# A nanobody against the helical face of an antitoxin

The surface this nanobody covers is mostly helical, formed by stretches near the two ends of the target chain, where charged and small polar side chains lie among hydrophobic ones. The target is the antitoxin subunit of a toxin-antitoxin system from Pseudomonadota. All structures and binding outcomes here come from computation, not from measurement.

Target sequence: MKETTVEIIKICDRHADRLSWAMTQLQKHIPFTGQTLKQINDVELAILDQFSTRFAKLQDLMGAKLFPAVLEITKEPGELKAFIDKLYRLEKIGAIASADDWLLMREARNTFSHDYPDDQELQAAMLNKLYQLATQLLAVLSGIKIFITPYFK

Starting nanobody: DVQLVESGGGLVQAGGSLRLSCAASGFTISNDEIYWGRQAPGKGREWVSGINKHGGAIAYASSVKGRFTISRDNAKNTLYLQMNNLKPEDTALYYCAKLEIEGNSLYVYWGQGTQVTVSS

Residues are numbered sequentially along each chain, without an antibody numbering scheme. Each step makes a substitution in the binder and compares it with the parent sequence, the best design so far.

## The binding loops and the target's lysines

Step 1. What does Ile58Val, which trims a side chain in CDR2, do to the design?

Result: Predicted binding is about the same. Isoleucine and valine both only graze the target's Thr135, so the missing methyl group seems to contribute little.

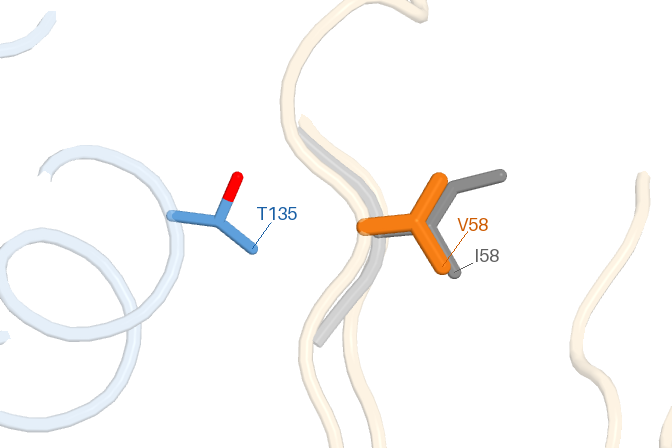
Ile58Val near the target's Thr135, with the old side chain in gray, the new one in orange and target residues in blue. In every panel, a dashed line is a polar contact in that particular model; the discussion ignores those that don't recur across predictions.

Step 2. How does Gly103Tyr in CDR3 fare?

Result: It comes out behind in the prediction. The glycine backbone hydrogen-bonds to the target's Lys10, whereas tyrosine finds no lasting partner. The binder's Tyr35 and Ile101 also lose their packing against the target's Ser142 and Ile9, respectively. A bulky ring may force the loop into a less useful shape.

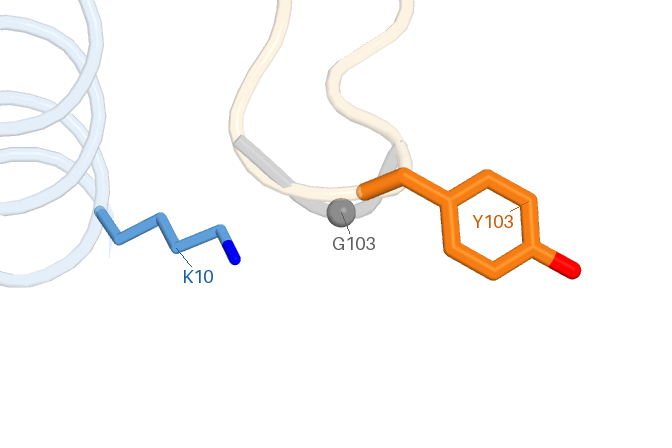
Gly103Tyr beside the target's Lys10.

Step 3. What happens when Glu33Gln removes a charge from CDR1?

Result: The prediction hardly moves. Glutamate's salt bridge with the target's Lys145 becomes a hydrogen bond from glutamine. A neutral polar group of similar reach appears to serve this lysine about as well.

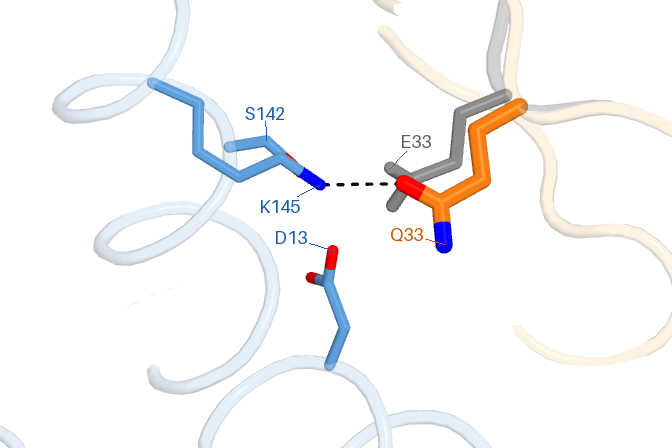
Glu33Gln with the target's Asp13, Ser142 and Lys145.

Step 4. How does the nearby Tyr35Arg compare with the parent sequence?

Result: This substitution is predicted to diminish binding. Tyrosine hydrogen-bonds to the target's Ser142 and rests against both that residue and Ile146. Arginine keeps only the Ile146 packing and brings a positive charge close to the target's Lys145. Repulsion and the lost hydrogen bond are both plausible costs.

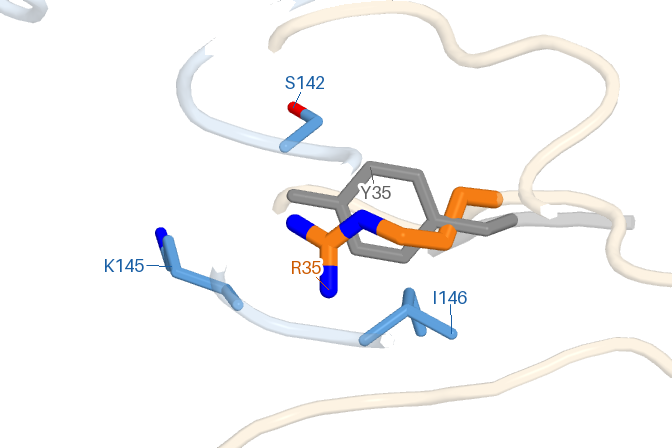
Tyr35Arg with the target's Ser142, Lys145 and Ile146.

Step 5. What follows from placing a rigid residue in CDR3 with Gly103Pro?

Result: The variant falls behind in the prediction. The backbone hydrogen bond to the target's Lys10 survives, so the contacts do not explain the loss. Taken with the tyrosine result, it suggests that this position needs glycine's small size or backbone freedom.

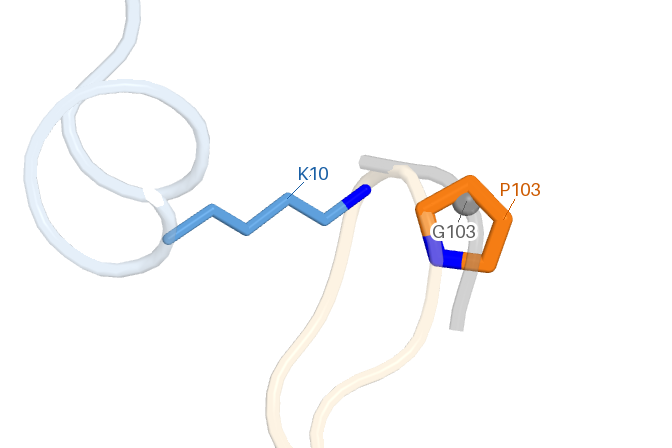
Gly103Pro beside the target's Lys10.

Step 6. What is the effect of Glu33Trp in CDR1?

Result: Binding is predicted to diminish. Tryptophan leans on the target's Ser142 but gives up the salt bridge to Lys145, and the binder's Tyr35, Trp47 and Ile101 each lose some packing. Unlike glutamine, the large ring offers the lysine no replacement bond, and it probably crowds its neighbours.

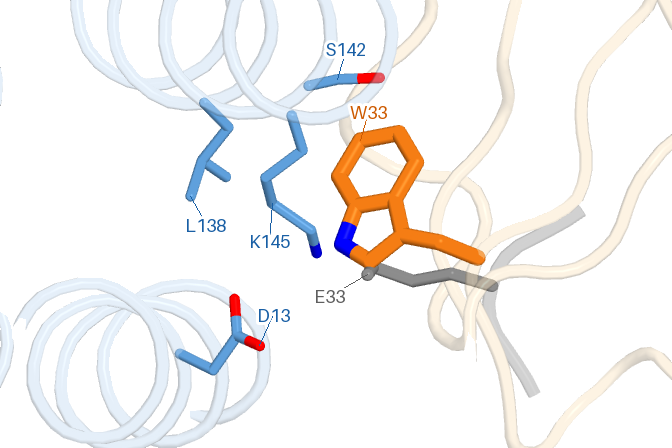
Glu33Trp among the target's Asp13, Leu138, Ser142 and Lys145.

## The hydrophobic side chains of CDR3

Step 7. Does the polar substitution Leu99Gln change the outcome?

Result: It comes out behind the parent sequence in the prediction. Leucine lies against the target's Lys145, and glutamine keeps that contact while adding a hydrogen bond to the lysine's backbone. However, the binder's Ile101 and Leu106 lose their packing with the target's Ile9 and Thr149. The new bond may not repay the cost of taking an amide out of water.

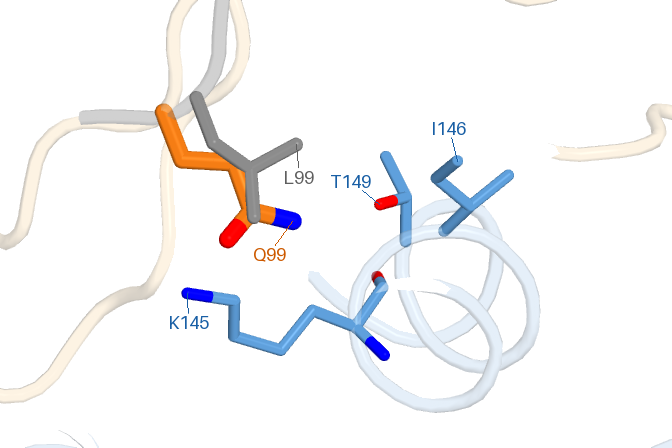
Leu99Gln with the target's Lys145, Ile146 and Thr149.

Step 8. What does shortening a side chain with Leu106Val do?

Result: The change is predicted to diminish binding. Leucine spans the target's Ile148, Thr149 and Phe152, while valine reaches only Phe152. Reduced coverage of this largely nonpolar patch is a possible cause, at least in this parent sequence.

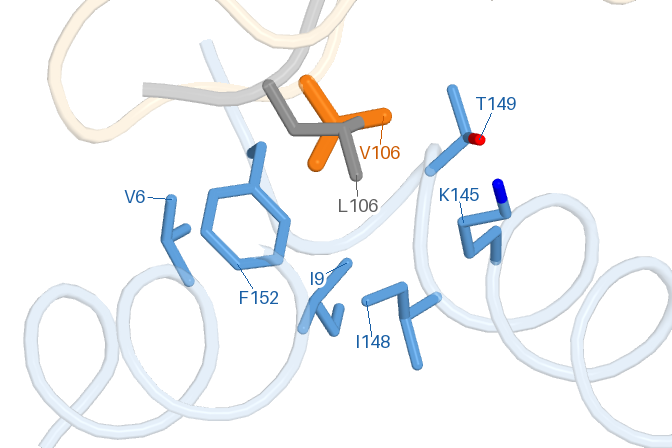
Leu106Val with target residues including Ile148, Thr149 and Phe152.

Step 9. How does the larger, aromatic Ile101Phe compare?

Result: The two designs are roughly level in the prediction. Phenylalanine keeps isoleucine's contacts with the target's Ile9 and Lys10 and extends to Val6. There seems to be room for a ring, though the added contact brings no clear benefit.

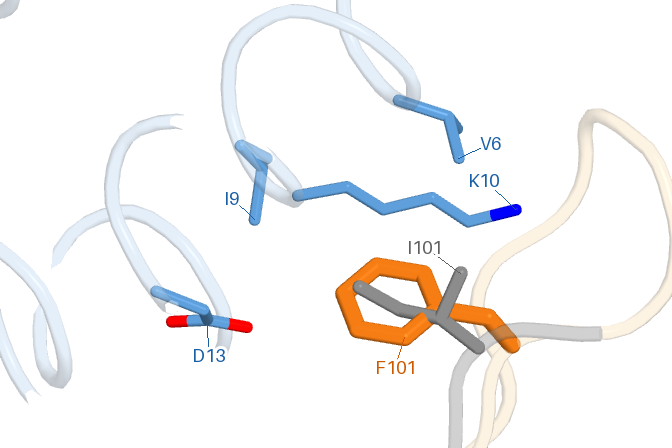
Ile101Phe with the target's Val6, Ile9, Lys10 and Asp13.

## CDR2 and the target's N-terminal helix

Step 10. What happens when Gly56Ile adds a side chain in CDR2?

Result: It is predicted to boost binding by a large margin, and the variant becomes the parent sequence. Glycine scarcely reaches the target's Met23 and Thr24, whereas isoleucine settles against Met23. Covering that hydrophobic side chain with another is the likely source of the gain.

Contacts shift elsewhere too. The binder's Ser105 now meets the target's Phe152, while its Trp47, Ile101 and Asn104 lose packing with the target's Ala139, Ile9 and Glu3, respectively. A lost contact alone is therefore a poor guide to the outcome.

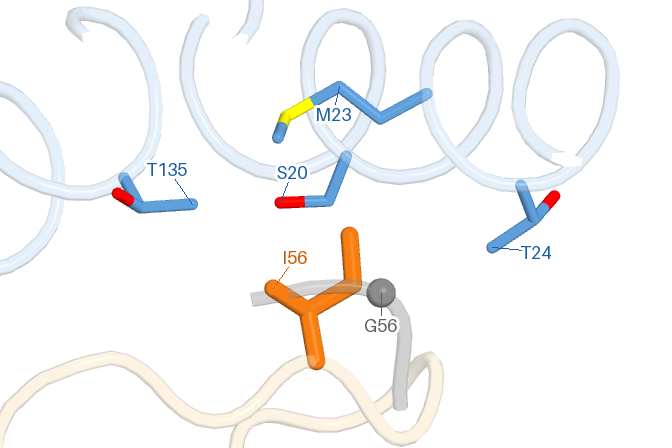
Gly56Ile with the target's Ser20, Met23, Thr24 and Thr135.

## CDR3 and the ends of the target chain

Step 11. With Ile56 in the binder, how does Leu106Val fare?

Result: This time predicted binding is essentially unchanged. Leucine here contacts the target's Ile9, Lys145, Ile148, Thr149 and Phe152. Valine retains only Thr149 and Phe152, and the binder's Ser105 slips off Phe152. The contacts do not explain why the shorter residue is tolerated here but not in step 8.

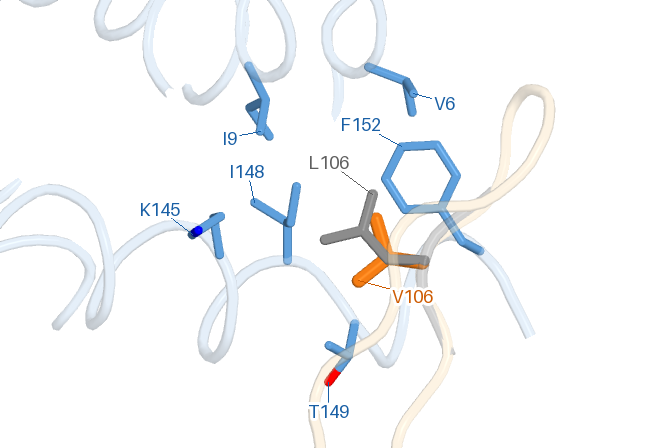
Leu106Val with target residues including Ile9, Lys145, Ile148, Thr149 and Phe152.

Step 12. What does the extra methyl group of Ser105Thr do?

Result: It makes little difference to the prediction. Serine sits against the target's Phe152, while threonine only brushes Val6, Phe152 and Lys153. The serine's packing appears to be dispensable.

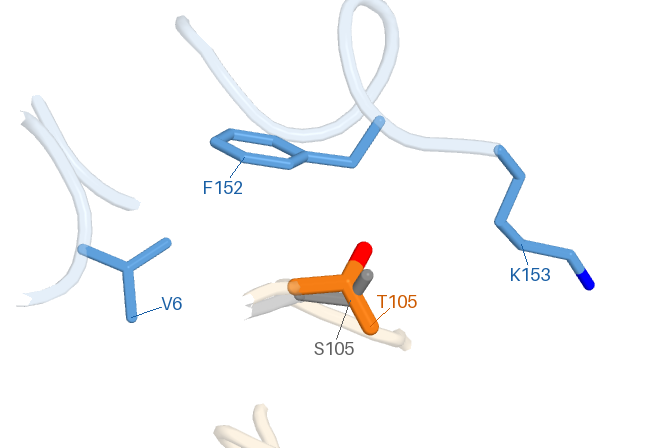
Ser105Thr near the target's Val6, Phe152 and Lys153.

Step 13. How does the neighbouring Asn104His compare?

Result: It comes out neither ahead nor behind in the prediction. Asparagine skims the target's Thr4, Val6, Glu7 and Phe152. Histidine packs against Glu3 and hydrogen-bonds to Glu7, while the binder's Ser105 loses its packing with the target's Phe152. Water may compete for polar groups at this edge, leaving the new bond worth little.

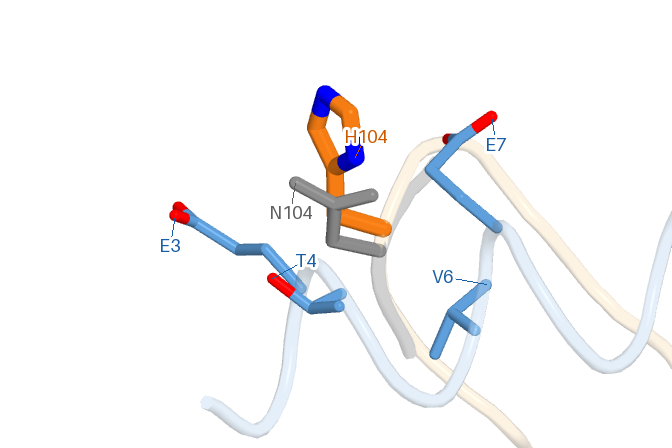
Asn104His with the target's Glu3, Thr4, Val6 and Glu7.

Step 14. What comes of introducing an aromatic ring with Ser105Phe?

Result: Modelled binding stays about where it was. Phenylalanine makes only glancing contact with the target's Phe152, against which serine packs, and the binder's Asn104 regains the target's Glu3. As with threonine, position 105 seems to matter little.

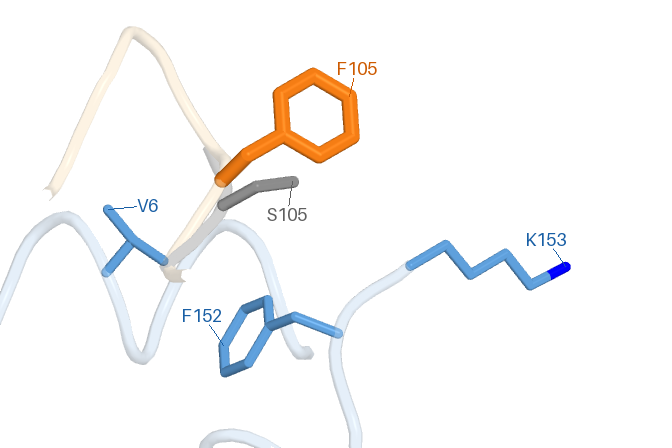
Ser105Phe near the target's Val6, Phe152 and Lys153.

## Along the target's C-terminal helix

Step 15. What happens when Ile58Leu moves the branch point of a CDR2 side chain?

Result: The variant comes out ahead in the prediction and becomes the parent sequence, with Ile56 retained. Isoleucine at position 58 by now rests on the target's Leu138, and leucine covers Ala139 as well. The binder's Trp47 gains packing with the target's Ala139 and Ser142, and its Ala59 forms a backbone-to-backbone hydrogen bond with the target's Thr135.

Isoleucine and valine both branch next to the backbone, while leucine branches one carbon farther out. That shape may let this part of the binder sit more snugly against the helix.

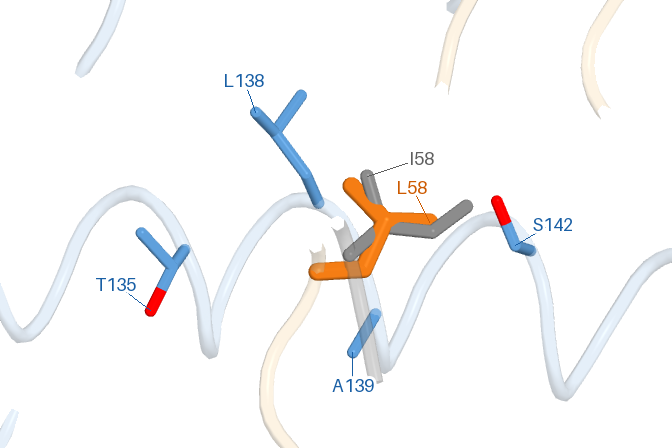
Ile58Leu with the target's Thr135, Leu138, Ala139 and Ser142.

Step 16. With both Ile56 and Leu58 in the binder, what does Leu106Val do in CDR3?

Result: The prediction is about even, and the parent sequence keeps leucine. Valine trades leucine's contacts with the target's Ile148 and Phe152 for Thr149, and the binder's His54 loses packing with the target's Asp17. One reading of steps 8, 11 and 16 is that leucine's reach matters less once CDR2 is better anchored.

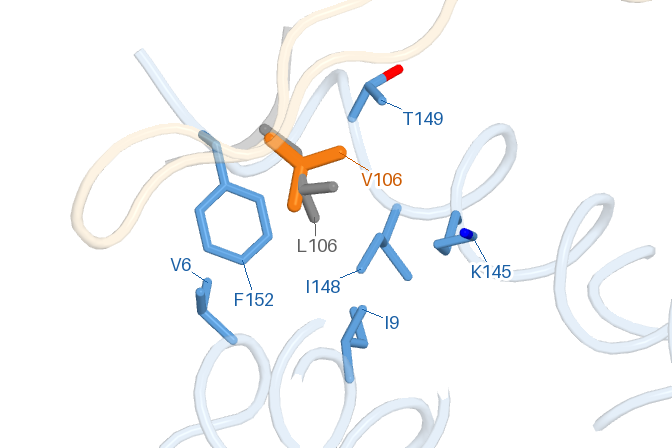
Leu106Val beside target residues including Ile148, Thr149 and Phe152.

## The whole interface

The best design overall carries Gly56Ile and Ile58Leu. It comes out far ahead of the starting nanobody in the prediction, and its interface is modelled with confidence.

Final nanobody: DVQLVESGGGLVQAGGSLRLSCAASGFTISNDEIYWGRQAPGKGREWVSGINKHGIALAYASSVKGRFTISRDNAKNTLYLQMNNLKPEDTALYYCAKLEIEGNSLYVYWGQGTQVTVSS

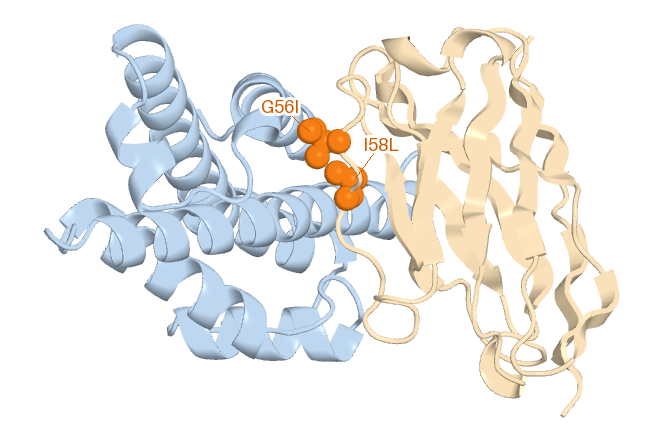
The final complex, with the target in pale blue, the binder in pale orange and the side chains introduced by Gly56Ile and Ile58Leu as orange spheres.

The predictions favor aliphatic side chains in CDR2 that fit the target's hydrophobic spots: isoleucine at binder position 56 against the target's Ser20, Met23 and Thr24, and leucine at 58 against Leu138 and Ala139. Other contacts surround them, though no step tests these directly. The binder's Asn52 bonds to the target's Ser20, its Lys53 and His54 to Asp17, and its Ala59 to the Thr135 backbone, while its framework Trp47 lies on the C-terminal helix.

Around the target's Lys145, the predictions favor a polar partner at binder position 33, either glutamate or glutamine, with tyrosine at 35 and leucine at 99. They also favor glycine at binder position 103, beside the target's Lys10. Leucine is the safer choice at binder position 106, although valine keeps pace in designs carrying Ile56. Binder positions 101, 104 and 105 accept the substitutions tried without a clear gain.

The changes to avoid, according to the predictions, are a positive charge at binder position 35, a bulky ring at 33, a polar amide at 99, and a large or rigid residue in place of glycine at 103.